Interviewer: A phenylalanine stands out on one helix of this target, a nucleotidyltransferase from Chloroflexota. We have a 67-residue minibinder to set against it.

The target: MPADIDIQLAQDRLAHLDEALAEHAVDPTNTFLRDSVVLRFTFAFDGVASTLRRYLLNVAPTHGSERTSPHRCLREAVDRGLVAEGSAWMLHADHRNHFDRESNADAIAANAATFAADARALLNAMAQGIADGG

The starting binder: PNYTLEDEEILTERSVDAILNGTATYQELIAQGAELGMTPMEASQVIVAAHKIARKIKEERKKENGQ

How do they meet?

Designer: That phenylalanine, the target's F32, is surrounded by the binder's A18, I19, Y26 and L29. The binder's third helix runs past the target's H16, E23, N30, L33, S36, R40 and F43. Every structure and binding outcome here is predicted by computation, not measured.

Interviewer: The first trial changes the binder by D to E at position 7, Q to E at position 27 and S to D at position 44. What happens?

Designer: It ranks higher and becomes the incumbent, our best design so far. Positions 7 and 27 make no lasting contact. S44 hydrogen-bonds to the target's S36 and R40, while D44 keeps the bond to S36, leans on L39 and forms a salt bridge with R40. That charge pairing is the likeliest benefit, though the substitutions come together.

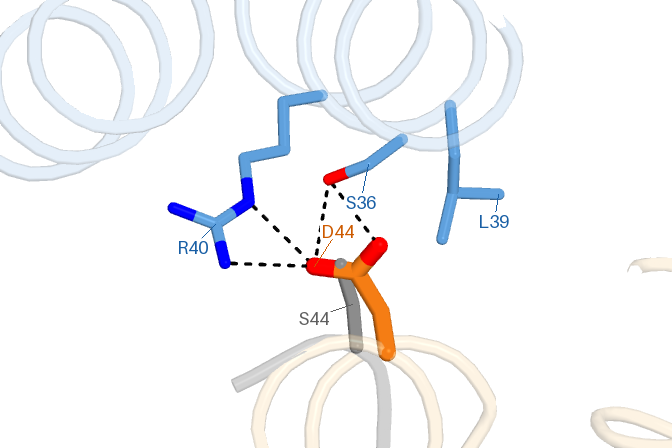
S to D at position 44 near the target's S36, L39 and R40, with the old side chain gray, the new one orange and target residues blue. Here and below, any dashes link polar atoms that lie close in one sampled model; the text goes by what most predictions agree on, which may be fewer bonds.

Interviewer: What about E to Q at position 27 with D to S at position 44?

Designer: That reversal ranks lower. The salt bridge goes, and regaining contacts with the target's L39 and F43 does not compensate. Position 27 still has no steady partner, which again points toward D44.

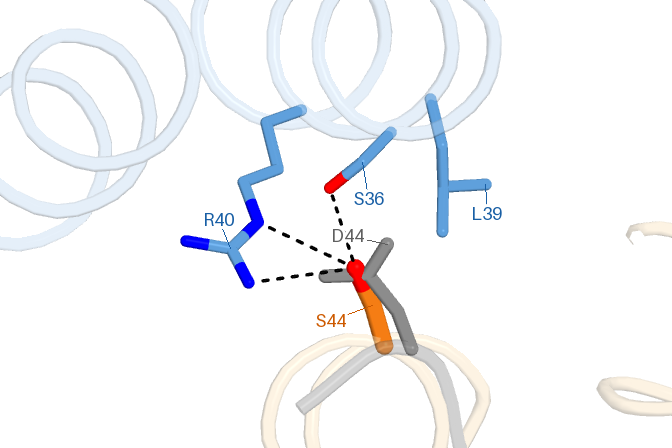
D to S at position 44, with the target's S36, L39 and R40.

Interviewer: Next come Y to F at position 26, P to F at position 40 and D to M at position 44.

Designer: The design ranks much lower, with no reliable placement on the target. Methionine cannot supply aspartate's charge, Y26 loses its hydroxyl, and a bulky ring replaces a proline that only grazes the target's L39 and F43. Any of these could contribute.

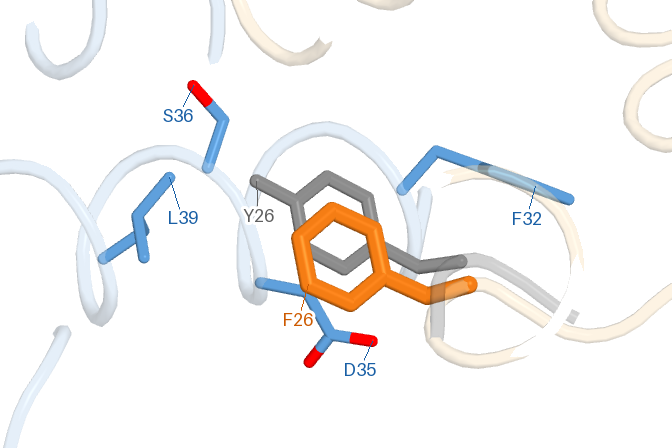
Y to F at position 26, overlaid on the incumbent's pose, with the target's F32, D35, S36 and L39.

Interviewer: And L to M at position 29 alone?

Designer: Lower. Leucine rests against the target's F32, whereas methionine hardly reaches it. A branched, less flexible side chain seems to support the ring better.

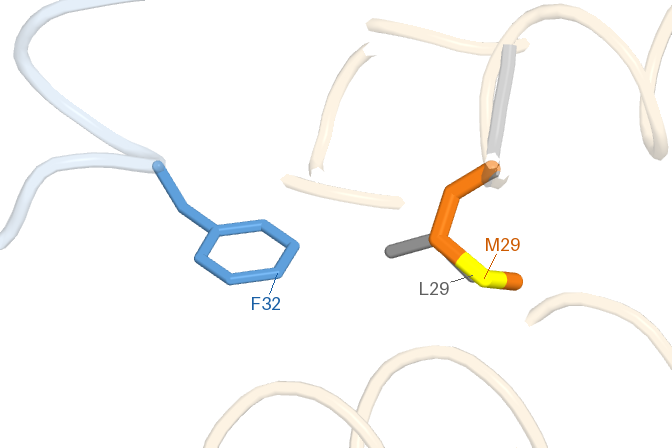
L to M at position 29 beside the target's F32.

Interviewer: Take M to L at position 41, D to F at position 44 and V to E at position 48.

Designer: The ranking falls a long way, and the pose becomes uncertain. In the incumbent, M41 lies against the target's H16 and R40, D44 pairs with R40, and V48 touches L33. Removing the salt bridge and putting a charge beside that leucine are both plausible costs.

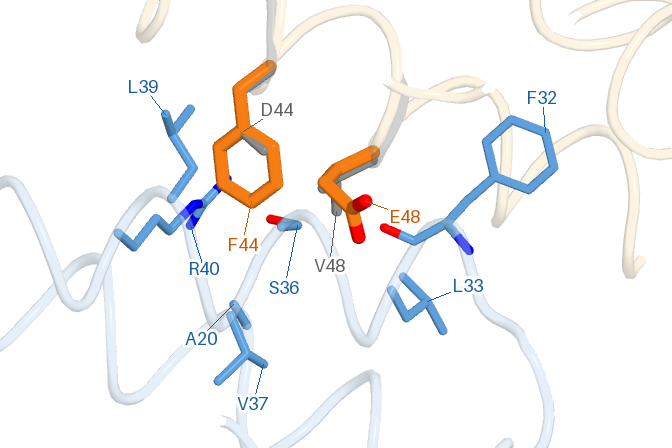
D to F at position 44 and V to E at position 48, overlaid on the incumbent's pose, with target residues including L33, S36 and R40.

Interviewer: How about A to V at position 18 with Y to F at position 26?

Designer: This pair ranks lower. Both still meet the target's F32, and the new ring keeps D35 and S36 while adding L39. The binder's M41, however, trades the target's H16 and R40 for F43. Extra bulk or the missing hydroxyl may shift the fit.

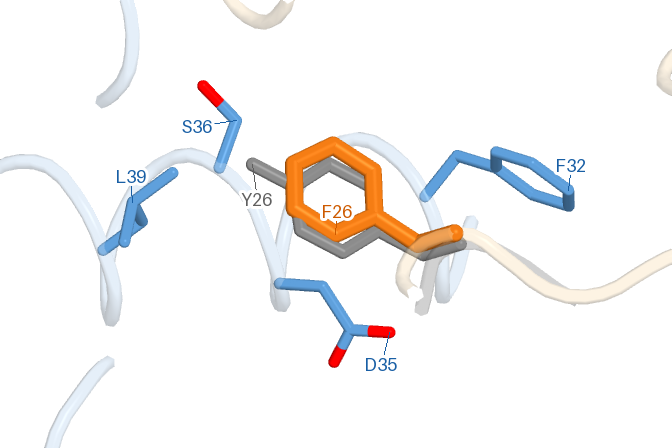
Y to F at position 26, with the target's F32, D35, S36 and L39.

Interviewer: Now A to G at position 18, I to S at position 19 and Y to L at position 26.

Designer: Much lower. All three positions lose the target's F32, although L26 still reaches D35 and S36. Smaller side chains presumably leave the ring poorly covered, giving up the benefit of burying a nonpolar surface.

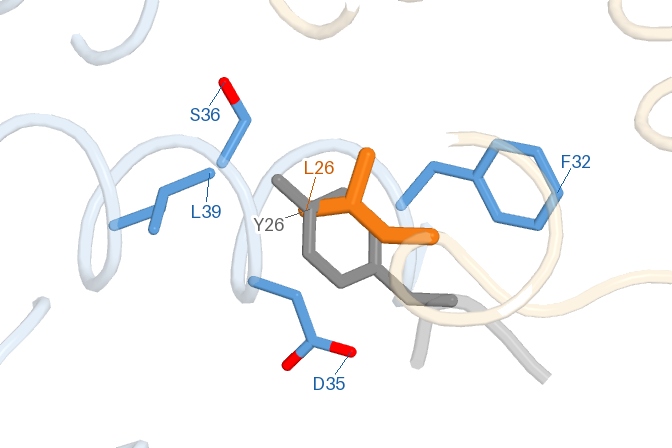
Y to L at position 26, with the target's F32, D35, S36 and L39.

Interviewer: What of I to F at position 19, A to Q at position 24 and Y to H at position 26?

Designer: Together they rank lower. The binder's F19 keeps contact with the target's F32, and loop position 24 still only brushes it. H26 holds the target's F32 and D35 but loses S36, so the smaller, more polar ring may fill tyrosine's space less well.

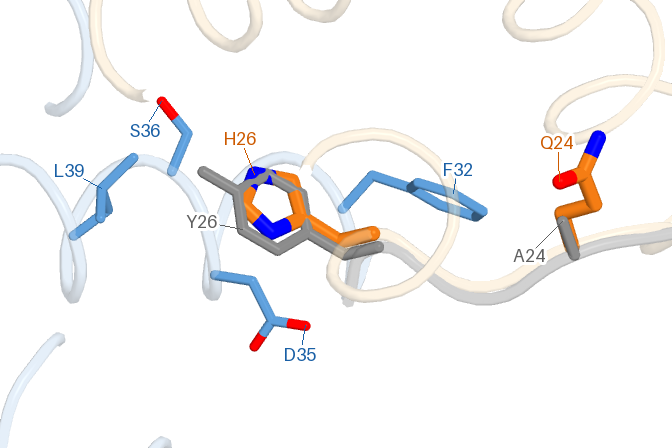
Y to H at position 26 and A to Q at position 24, with the target's F32, D35, S36 and L39.

Interviewer: Suppose the only substitution is D to K at position 44.

Designer: It ranks far lower, and no dependable pose emerges. A positive side chain replaces the negative partner of the target's R40, so attraction probably turns into repulsion. Here the effect belongs to position 44 alone.

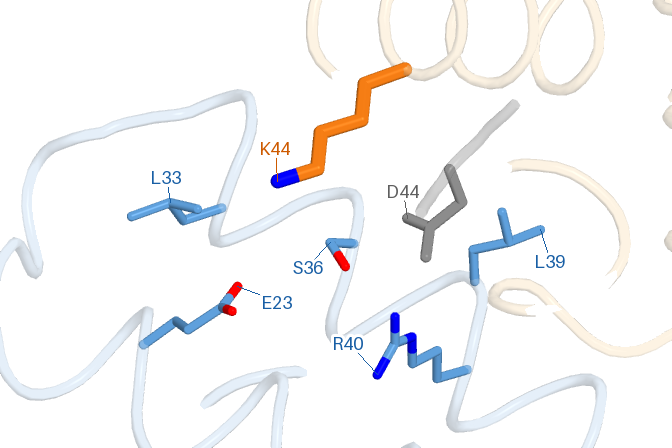
D to K at position 44, with target residues including S36, L39 and R40.

Interviewer: And A to E at position 49?

Designer: That ranks higher and is the new incumbent. Alanine has no steady contact, while glutamate sits near the target's E19, a like charge that should be unfavorable. The binder's M41 regains the target's F43, but the contacts do not really explain the improvement.

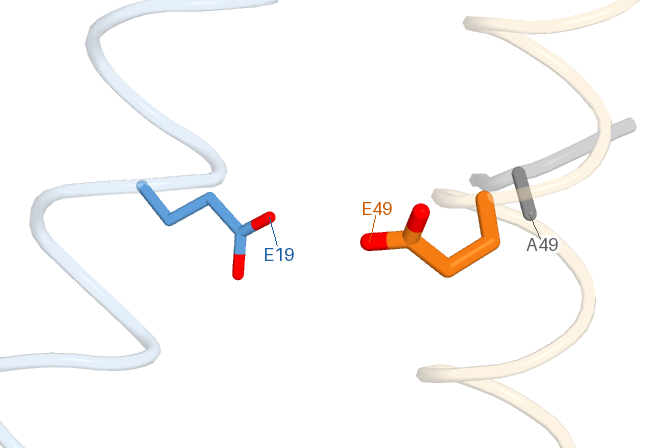
A to E at position 49 near the target's E19.

Interviewer: Next are Q to K at position 45 and H to R at position 51.

Designer: They rank much lower. K45 hydrogen-bonds to the target's H16, which glutamine only skims. R51 gains a salt bridge with the target's E23 and keeps L33, but gives up histidine's contact with D27 and hydrogen bond to N30. The binder's M41 also loses H16. The new polar pairs apparently do not make up for what they displace.

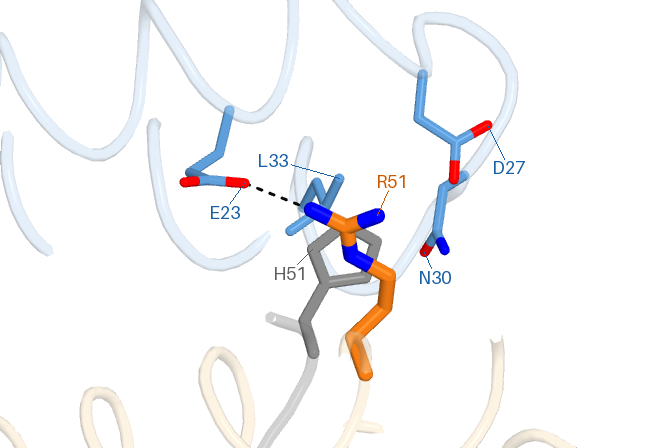
H to R at position 51, with the target's E23, D27, N30 and L33.

Interviewer: What does K to S at position 52 do?

Designer: It drops the design far below the incumbent. Lysine forms a salt bridge with the target's E19 and lies along E23, and serine reaches neither. This acidic patch seems to need a long, positive partner.

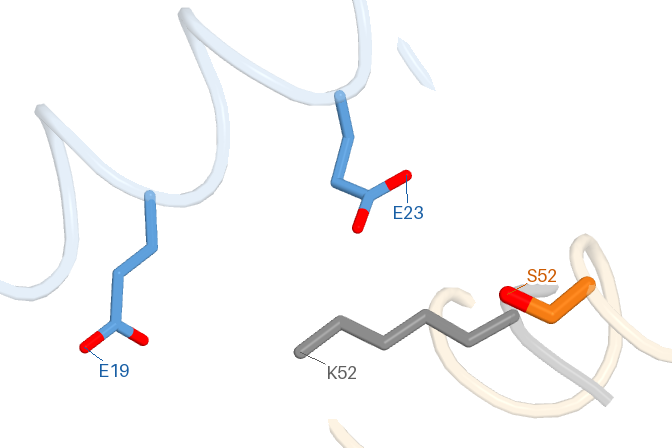
K to S at position 52, with the target's E19 and E23.

Interviewer: Then Q to Y at position 45?

Designer: The variant ranks lower. Glutamine lightly touches the target's H16 and R40, tyrosine only R40. The binder's M41 loses both, and D44 loses the target's L39, suggesting that the large ring unsettles its neighbors.

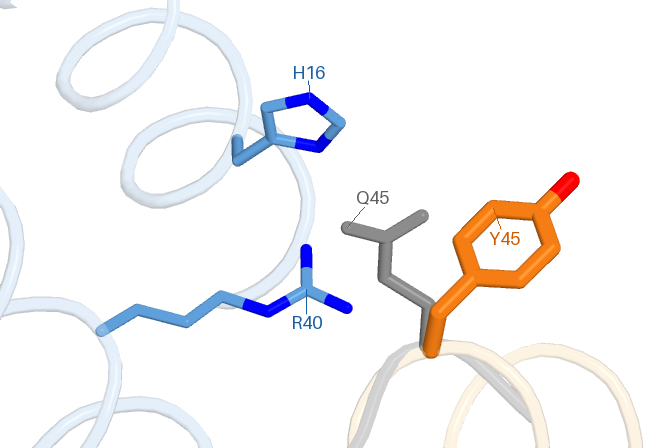
Q to Y at position 45, with the target's H16 and R40.

Interviewer: How does Q to N at position 67 fare?

Designer: It ranks about the same, so the incumbent stays. Neither amide at the binder's tail makes steady contact with the target.

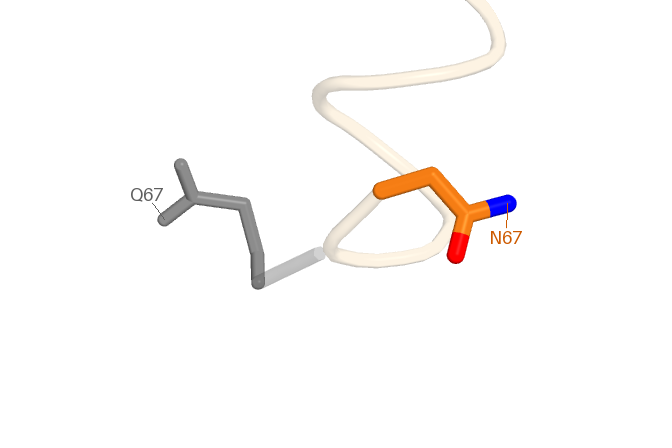
Q to N at position 67, with the old binder overlaid on the new pose and no target residue close enough to draw.

Interviewer: And K to R at position 58?

Designer: Essentially level, and it is not kept. The positive charge is preserved, and neither side chain engages the target.

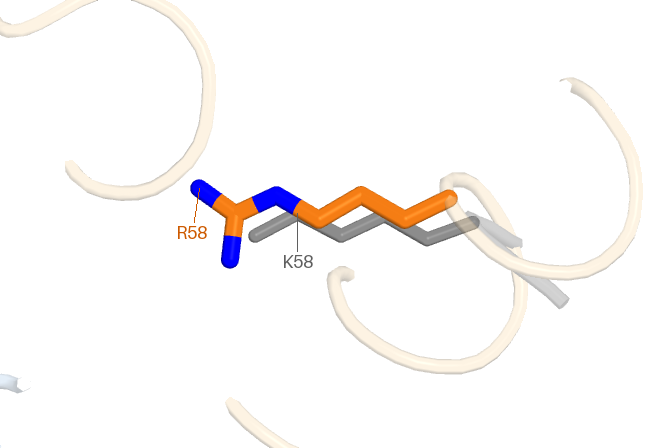
K to R at position 58, with no target residue close enough to draw.

Interviewer: Consider A to S at position 24, I to V at position 47 and E to L at position 49.

Designer: That combination ranks far lower. Position 24 still grazes the target's F32, V47 meets it more fully than isoleucine does, and L49 has no lasting contact. Losing the helpful E49 may matter, but the contacts offer no clear cause.

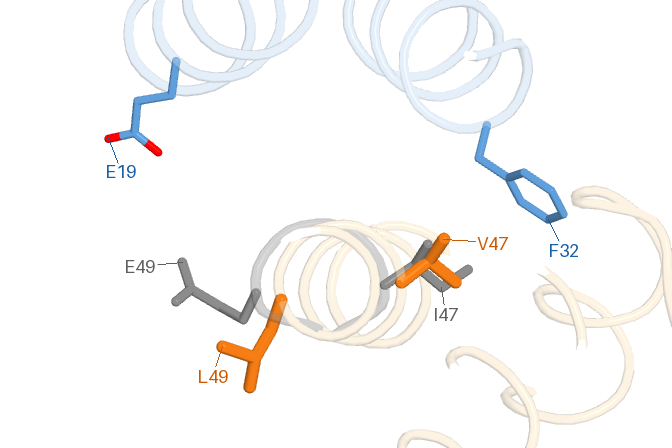
I to V at position 47 and E to L at position 49, with the target's E19 and F32.

Interviewer: What about A to L at position 18 with V to T at position 48?

Designer: The design ranks much lower and has no trustworthy pose. Leucine may crowd the target's F32 where alanine fits. Threonine also makes position 48 more polar, where valine lightly touches the target's E19, E23, S36 and R40. The two effects cannot be separated.

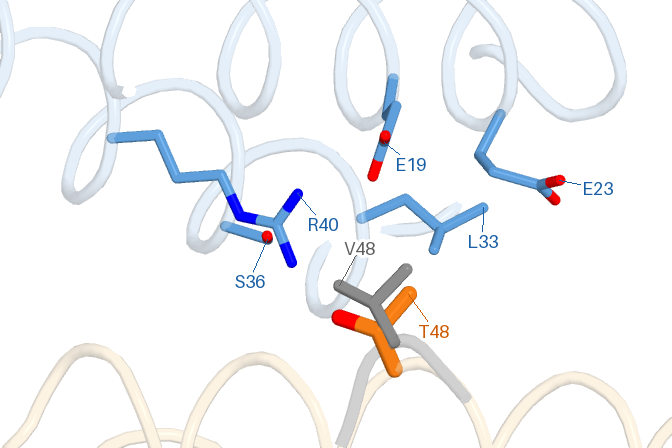
V to T at position 48, with the target's E19, E23, L33, S36 and R40.

Interviewer: Now H to S at position 51 with K to R at position 58.

Designer: This ranks higher, and both carry forward into the incumbent. Serine gives up the target's D27 but keeps the hydrogen bond to N30 and the contact with L33. The binder's R55 now reaches D27, and I47 settles against the target's F32. Since R58 alone makes little difference, serine is the likely source, perhaps by allowing a closer fit.

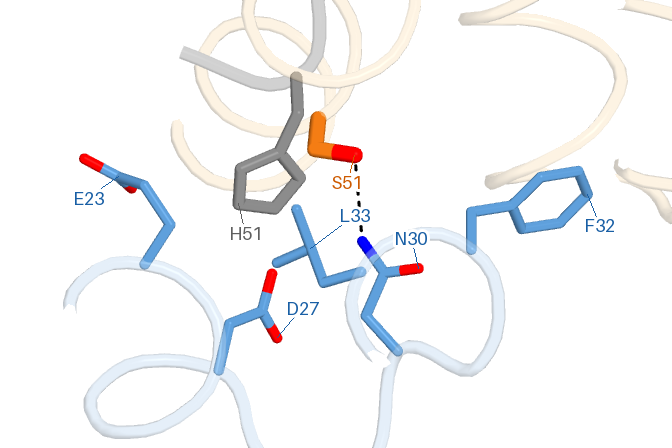
H to S at position 51, with the target's E23, D27, N30, F32 and L33.

Interviewer: And A to M at position 24?

Designer: The ranking barely moves, and alanine stays. Even the longer side chain only brushes the target's F32 from this loop.

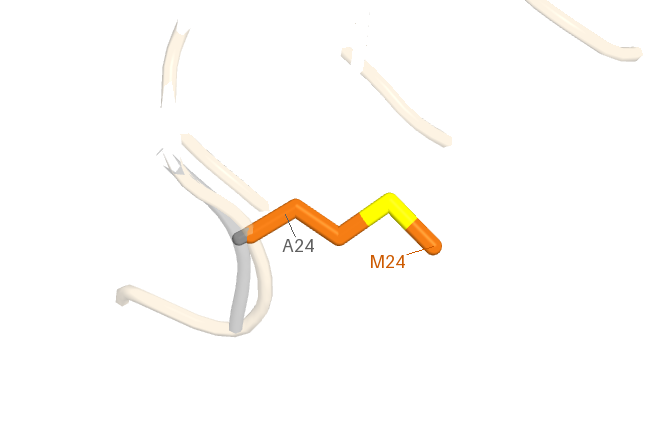
A to M at position 24, with no target residue close enough to draw.

Interviewer: Which design is best overall?

Designer: The one carrying E7, E27, D44, E49, S51 and R58. It ranks far higher than the start, with a confidently predicted interface.

Its sequence: PNYTLEEEEILTERSVDAILNGTATYEELIAQGAELGMTPMEADQVIVEASKIARKIREERKKENGQ

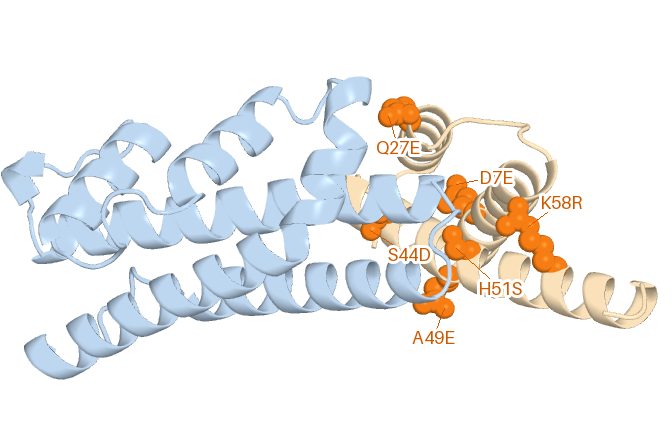
The final complex, with the target pale blue, the binder pale orange and side chains that differ from the start as orange spheres.

Interviewer: So what does this target want from a binder?

Designer: The predictions favor a snug nonpolar enclosure for the target's F32, built from the binder's small A18, branched I19, L29 and I47, and aromatic Y26. They favor aspartate at binder position 44 against the target's R40 and S36, with M41 against H16 and R40, and V48 against L33. A small hydrogen-bonding serine at binder position 51 suits the target's N30, and the long, positive K52 and R55 meet the acidic patch around its E23 and D27. E49 is favored too, for unclear reasons.

The predictions argue against a positive charge at binder position 44, a short side chain at 52 and a tyrosine at 45. Less certainly, because those substitutions come in groups, they discourage stripping side chains from around the target's F32, enlarging the binder's A18, or making its V48 polar.